# Nanobody recognition of FliT

The target is the protein FliT from Marinobacterium: MKPIQECALRLLQSTLALVDAAKAGELSSIDSIQQQRQHLIAELDLLSHQPDDEETLLQIRRIIEQSRELENQASSLLQQQRDEANRTLSKLKVSKKARKAYGEF

The starting nanobody, numbered sequentially along its chain, is: QVQLQESGGGLVQAGGSLRLSCAASGSISSNSAMTWYRQAPGKQREWVATMVSEIIKFYASSVEGRFTLSRDNAKNTVYLQMNSLKPEDTAVYYCNLFNRNHHYWGQGTQVTVSS

Computed backbone of the complex, before any changes:
């Protein structure tokens, strides 16, 4: 496997890990996964300056397109998790105010 | 440590089908990539297909539409269904697992397609 193909595959694998973390609600690992992805994107860009055959470039484009779709999925899932957390916090804030009004503990 | 075992190779007439298996021993992460390569006599090793998930699969243009990847997670096994085989598909087929920056190789299985 050529270095650029391996780099693109690593980016795809890390983006899958991002989707998995978002689905599982494992928000503590998101920052480290995104740092790894940023490094791989920079490496991929550097490697893309070298000439390559048409089939290799087509394969890389397909991998990158798939990675972008997964990134969009991960972003949507993370926004949903943030919205759910915000709704829970709003409910807790209302409940805390109501308890103050009626003599809470 | 992961060990890979290919099987399912053999002799088949042109237009026929074979299913190759790559069985892995040990624990495989959900984000591992399983790749098939092939090497014909006197030629360089050639990428054939890569599977990253049950949905995410990539194929070389020479095999797209004829070869299909599938996975049985319970058996830790990836399959390569090869249909409409041509004499040009004659090669030793190798499976490779790429996991956490490490490559694991199988021993290869011979596929021979007679005209």
């Amino acid at each position: 496997m050529k270095p650029i193909q391996e780099c693109a595959l690593r980016l795809l694998q890390s983006t899958l890990a991002l989707v998995d973390a978002a689905k599982a609600g494992e928000l503590s690992s998101i920052d480290s996964i995104q740092q790894q992805r940023q490094h791989l994107i920079a490496e991929l860009d550097l490697l893309s300056h070298q000439p390559d055959d048409e089939e290799t470039l087509l394969q890389i484009r397909r991998i990158i397109e798939q990675s972008r779709e997964l990134e969009n999925q991960a972003s949507s899932l993370l926004q949903q998790q943030r919205d759910e957390a915000n709704r829970t916090l709003s409910k807790l804030k209302v409940s805390k105010k109501a308890r103050k009004a009626y003599g809470e503990f | 440590q992961v060990q890979l075992q290919e099987s399912g190779g053999g002799l088949v007439q042109a237009g026929g089908s074979l299913r190759l298996s790559c069985a892995a021993s040990g624990s495989i992460s959900s984000n591992s990539a399983m790749t098939w390569y092939r090497q014909a006599p006197g030629k360089q090793r050639e990428w054939v297909a890569t599977m990253v998930s049950e949905i995410i699969k990539f194929y070389a243009s020479s095999v797209e539409g004829r070869f299909t990847l599938s996975r049985d997670n319970a058996k830790n096994t990836v399959y390569l269904q090869m249909n409409s085989l041509k004499p040009e598909d004659t090669a030793v087929y190798y499976c490779n697992l790429f996991n956490r920056n490490h490559h694991y190789w199988g021993q290869g299985t011979q596929v021979t397609v007679s005209s």

All structures and changes in binding described here come from computational prediction, with none measured in the laboratory.

Round 1. Relative to the starting design, Ser32Leu, Ala33Tyr and Thr35Val in CDR1 sharply lower predicted affinity. Originally Ala33 rests against the target's Leu9, while Ser32 and Thr35 graze its Gln13 and Met1. The variant cannot be placed reliably on FliT. A tyrosine may crowd a space suited to alanine, but the three effects cannot be separated.

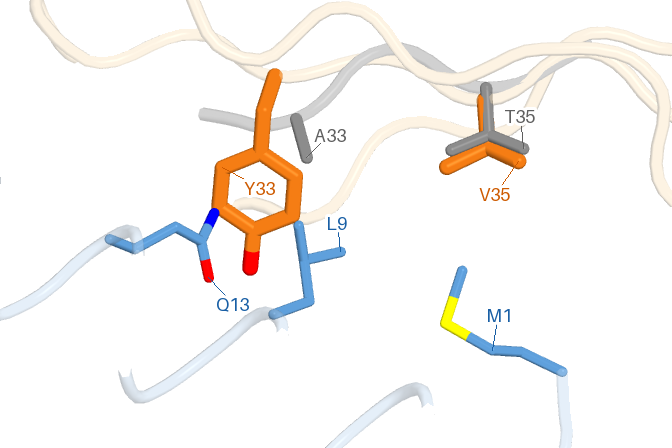
Ala33Tyr and Thr35Val, overlaid on the earlier pose near target Met1, Leu9 and Gln13, with old side chains gray, new ones orange and target residues blue. Each close-up shows one of several predicted models, with close polar atoms joined by dashes; the text follows the consensus of the predictions, so the two can differ.

Round 2. The modelled interaction of the Phe58Gln variant is far weaker than that of the starting design. This CDR2 phenylalanine lies against the target's Leu12, Arg62, Ile63 and Gln66, and with glutamine no dependable binding arrangement emerges. A polar amide is probably a poor substitute for a ring that covers leucine and isoleucine.

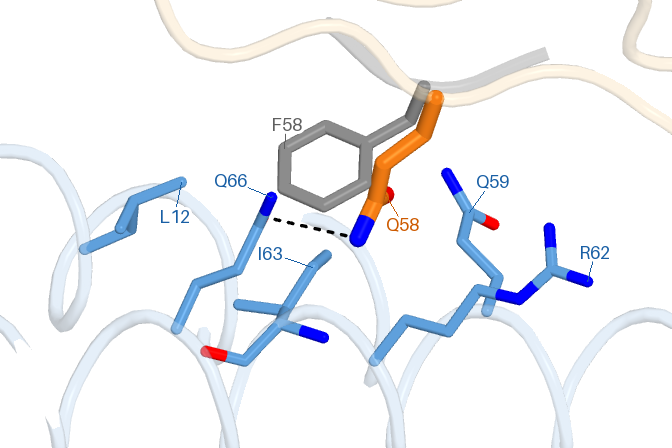
Phe58Gln beside target Leu12, Gln59, Arg62, Ile63 and Gln66.

Round 3. Ser32Gln in CDR1, with Phe98Glu and His103Tyr in CDR3, brings a large predicted loss and leaves the complex ill-defined. Ser32 and His103 have only marginal contacts, whereas Phe98 covers the target's Glu6, Arg10 and Gln13 and forms a backbone hydrogen bond with the last. Trading that ring for an acid near Glu6 is a plausible cause, though untested alone.

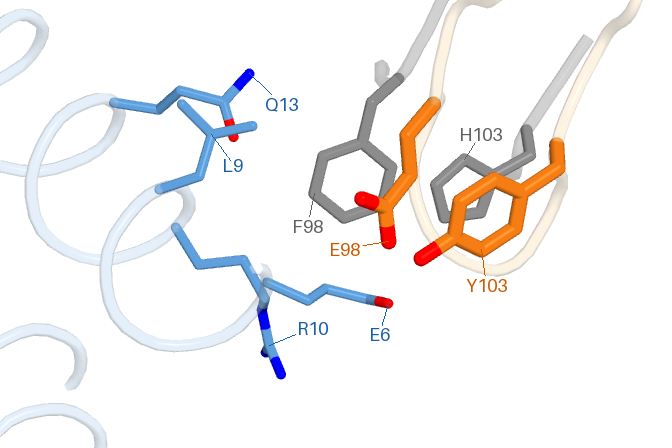
Phe98Glu and His103Tyr, overlaid on the earlier pose near target Glu6, Leu9, Arg10 and Gln13.

Round 4. The Ser30Glu variant is expected to bind better and becomes the current lead. The mutated CDR1 residue does not explain this, since a glancing contact with the target's Asp20 becomes a close approach of two negative charges. The benefit may be indirect: binder Asn31 now meets target Leu16 and hydrogen-bonds to Asp20, and binder Tyr59 gains a backbone hydrogen bond with target Arg62.

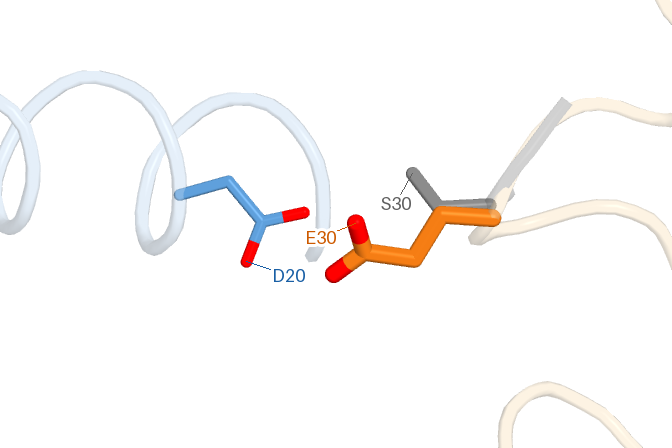
Ser30Glu beside target Asp20.

Round 5. With the current lead as the baseline, Phe58Tyr greatly lowers predicted affinity. The ring keeps the target's Leu12, Arg62 and Ile63 but leaves Gln66. Binder Thr50 gains contact with target Leu9, while the Tyr59 hydrogen bond and the contact of His103 with target Met1 disappear. The added hydroxyl may shift how this particular design sits.

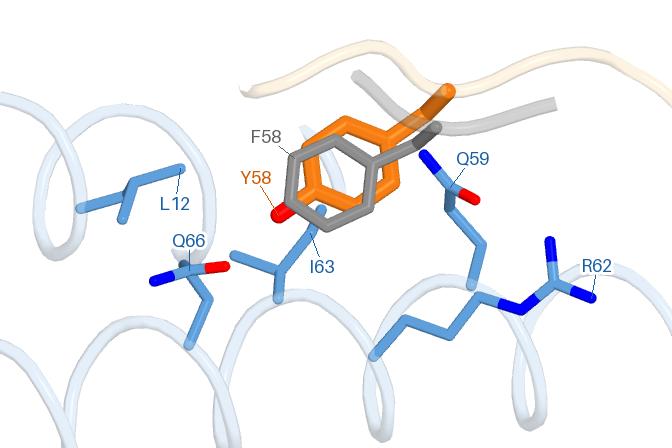
Phe58Tyr beside target Leu12, Gln59, Arg62, Ile63 and Gln66.

Round 6. Combining Ser53Gln, Phe58Tyr and Phe98Lys makes the computed interaction much weaker than the current lead's, with no credible placement. Ser53 in CDR2 has no lasting contact to lose, but both phenylalanines do, and Phe98 in the lead also reaches target Leu9. Lysine could be repelled by target Arg10, although Phe58Tyr alone already causes a large loss.

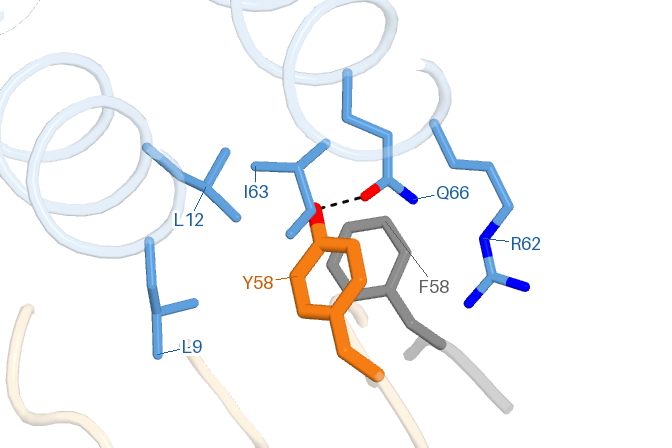
Phe58Tyr among target Leu9, Leu12, Arg62, Ile63 and Gln66.

Round 7. Glu30Asp, Ile56Phe and Phe98Tyr together produce a predicted loss. Asp30 withdraws from the target's Asp20, and Phe56 in CDR2 adds target Leu70 to the Leu12, Leu16 and Gln66 that isoleucine covers. However, Tyr98 gives up target Glu6 and Leu9. Other contacts are reshuffled: binder Thr50 and Phe58 reach Leu9, Ala33 leaves it, and the Tyr59 hydrogen bond breaks. Larger side chains may be disturbing the overall fit.

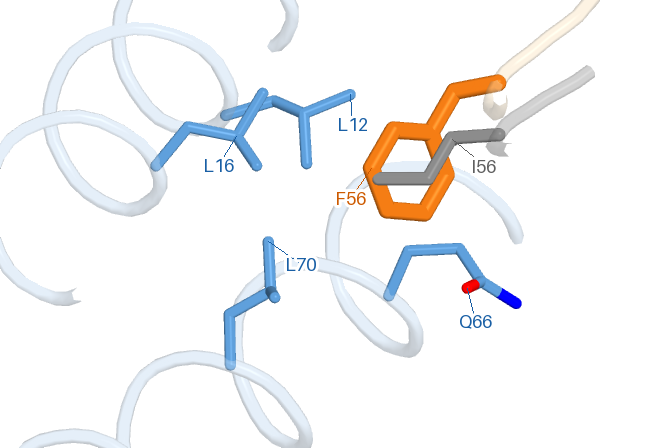
Ile56Phe beside target Leu12, Leu16, Gln66 and Leu70.

Round 8. The variant with Ser32Thr, Thr50Val and Asn101Gln is predicted to bind worse than the current lead. Thr32, like serine, only brushes the target's Gln13. Val50 in CDR2 makes firmer, nonpolar contact with target Leu9, but Ala33 loses its hold there. Gln101 in CDR3 drops the hydrogen bond to target Arg10, and Asn31 releases Leu16 and Asp20. These losses appear to outweigh the local gain.

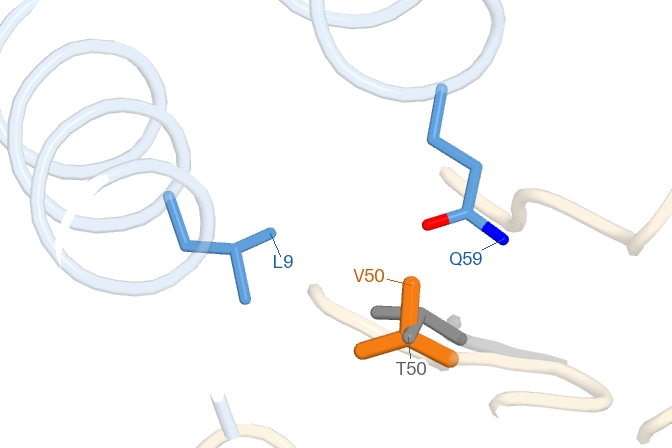
Thr50Val beside target Leu9 and Gln59.

Round 9. Against the current lead, Ile28Val, Phe58Tyr and Asn99Asp raise predicted affinity, and all three are carried forward. Positions 28 in CDR1 and 99 in CDR3 make no steady contact before or after. As in round 5, Tyr58 leaves target Gln66 and the Tyr59 hydrogen bond is lost, though framework Trp47 now meets target Glu55. The contacts hardly account for the opposite outcome, and the effect of Tyr58 seems to depend on the surrounding sequence.

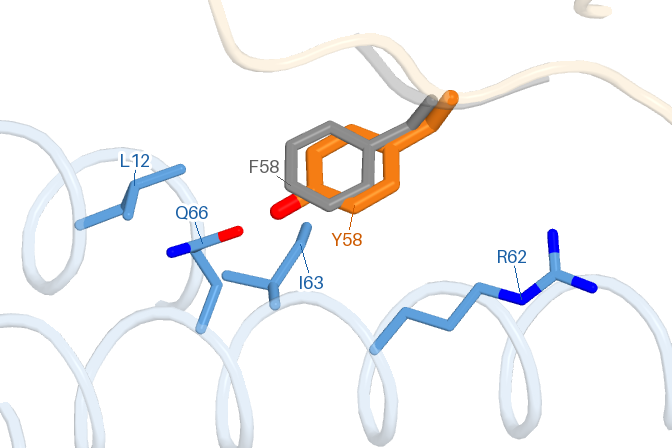
Phe58Tyr beside target Leu12, Arg62, Ile63 and Gln66.

Round 10. With Asn31Ser, Ala33Gln and Phe98Glu, the modelled interaction loses much of the current lead's strength and has no well-defined geometry. All three sites face the same target helix. Serine may be too short to span Gln13, Leu16 and Asp20 as Asn31 does, while the other two mutations put polar groups beside Leu9. Any of them could contribute.

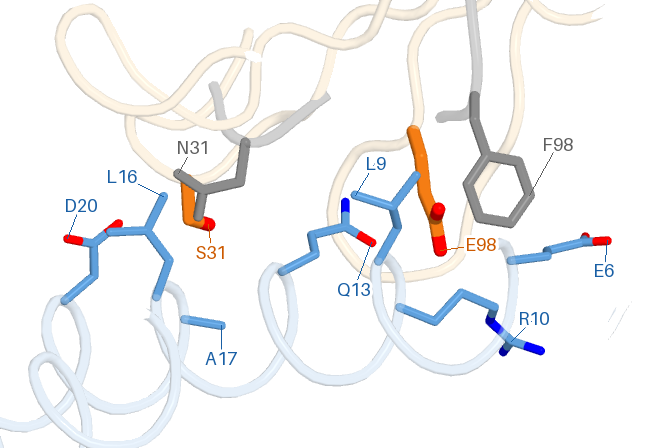
Asn31Ser and Phe98Glu near target Glu6, Leu9, Arg10, Gln13, Leu16, Ala17 and Asp20.

Round 11. Asn31Tyr makes little difference to predicted binding, so the current lead stands. Tyrosine preserves the backbone hydrogen bond with target Gln13 and the hydrogen bond to Asp20, and its ring extends along Gln13, Leu16, Ala17 and Asp20. The site evidently has room for it, but broader contact brings no clear advantage here.

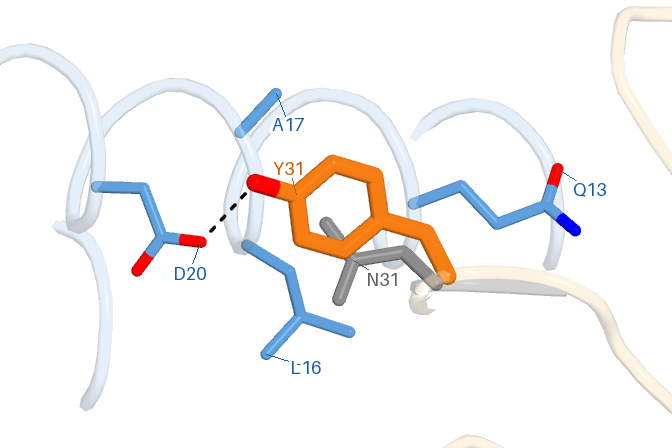
Asn31Tyr beside target Gln13, Leu16, Ala17 and Asp20.

Round 12. The variant carrying Glu30Lys, Asn31Tyr and Arg100Gly is expected to bind better and takes over as the current lead. Lys30 replaces the like-charge pairing with a salt bridge to target Asp20, and Tyr31 repeats its broad contacts. In CDR3, Arg100 has no steady partner, whereas Gly100 makes a backbone hydrogen bond with target Arg10, which Asn101 releases. Since Asn31Tyr alone is neutral, the gain probably involves Lys30, Gly100 or both.

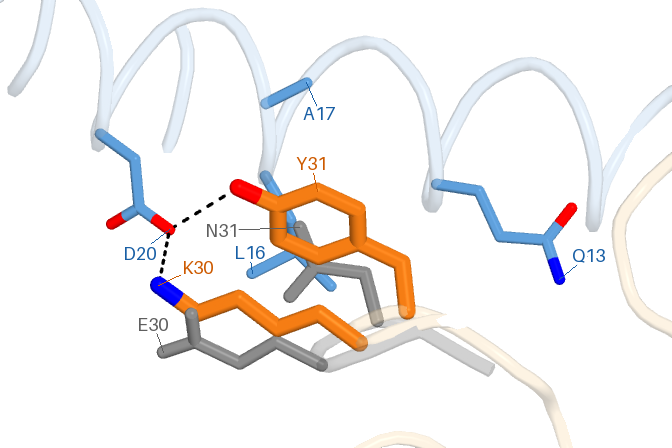
Asn31Tyr and Glu30Lys near target Gln13, Leu16, Ala17 and Asp20.

Round 13. Asp99Asn keeps predicted affinity at about the level of the current lead and is not retained. Both acid and amide merely skim the target's Gln13. The negative charge therefore seems dispensable in this background, which cautions against crediting it with the gain in round 9.

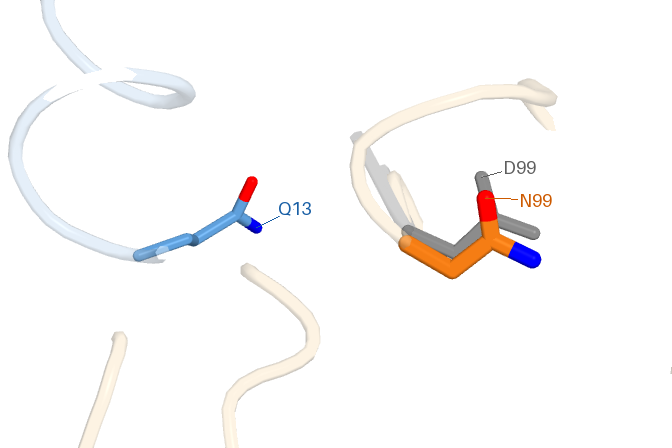
Asp99Asn beside target Gln13.

Round 14. The computed interaction of the Tyr31Lys, Tyr59Phe and Gly100Ile variant falls far below the current lead's, and its position on FliT becomes uncertain. Tyr59 in CDR2 has only a slight contact with target Arg62 to lose. Lysine removes the ring lying along target Leu16 and Ala17, and branched isoleucine may hinder the backbone approach to Arg10. Neither explanation is tested separately.

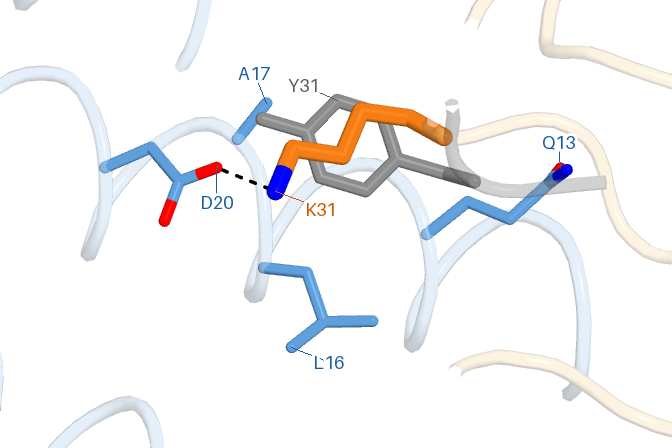
Tyr31Lys beside target Gln13, Leu16, Ala17 and Asp20.

Round 15. Asn96Arg, Asp99Met and Gly100Ser, all in CDR3, lead to a large predicted loss with no trustworthy model of the complex. In the lead, Asn96 lacks a steady partner, Asp99 grazes target Gln13 and Gly100 bonds to Arg10. The mutations make the loop more positive near that arginine and remove a flexible glycine, and either change might be disruptive.

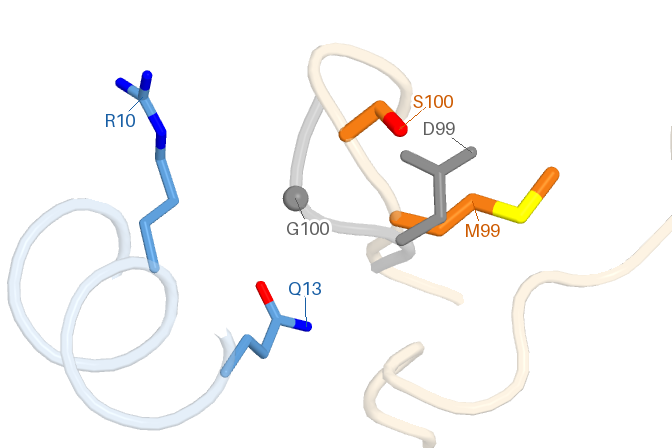
Gly100Ser and Asp99Met near target Arg10 and Gln13.

Round 16. The variant with Thr50Tyr, Tyr58Leu and His103Asn is predicted to bind far worse than the current lead and finds no convincing orientation. Tyrosine may overfill the space where Thr50 lightly meets target Leu9 and Gln59. Leucine removes the ring against target Arg62 and Ile63, and asparagine replaces a histidine that contacts target Met1 and hydrogen-bonds to Glu6. The individual costs remain unresolved.

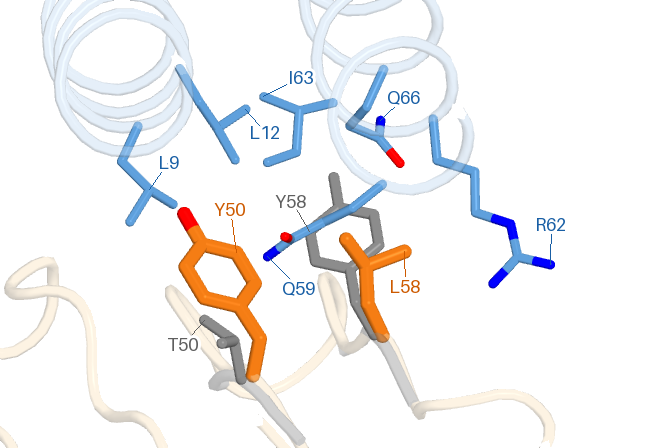
Tyr58Leu and Thr50Tyr, overlaid on the earlier pose near target Leu9, Leu12, Gln59, Arg62, Ile63 and Gln66.

The best design overall is that of round 12, with a confidently modelled interface and far better predicted binding than the start. It carries Ile28Val, Ser30Lys, Asn31Tyr, Phe58Tyr, Asn99Asp and Arg100Gly: QVQLQESGGGLVQAGGSLRLSCAASGSVSKYSAMTWYRQAPGKQREWVATMVSEIIKYYASSVEGRFTLSRDNAKNTVYLQMNSLKPEDTAVYYCNLFDGNHHYWGQGTQVTVSS

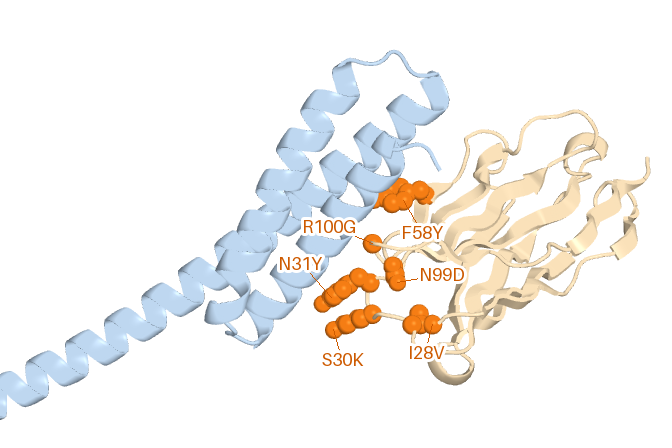
The final complex, with FliT pale blue, the nanobody pale orange and side chains that differ from the start as orange spheres.

The predictions favor a binder that covers FliT's nonpolar helical surface and pairs with the charges around it. Binder Ala33, Val52, Ile56 and Phe98 supply nonpolar side chains for target Leu9, Leu12 and Leu16. An aromatic ring at binder position 58 lies against target Arg62 and Ile63, with the choice of phenylalanine or tyrosine depending on context. The framework contributes too: Trp47 meets target Glu55 and Gln59, Ser61 hydrogen-bonds to Glu55, and Glu64 forms a salt bridge with Arg62.

Near target Asp20, the best model has lysine at binder position 30 and a hydrogen-bonding side chain at 31, where asparagine and tyrosine perform similarly. Binder Gly100 and His103 engage target Arg10 and Glu6, while position 99 accepts either aspartate or asparagine.

The predictions argue most directly against glutamine at binder position 58. Charge at 98, bulk at 33 or 50, and replacement of Gly100 also appear best avoided, although the evidence for these comes only from combined mutations.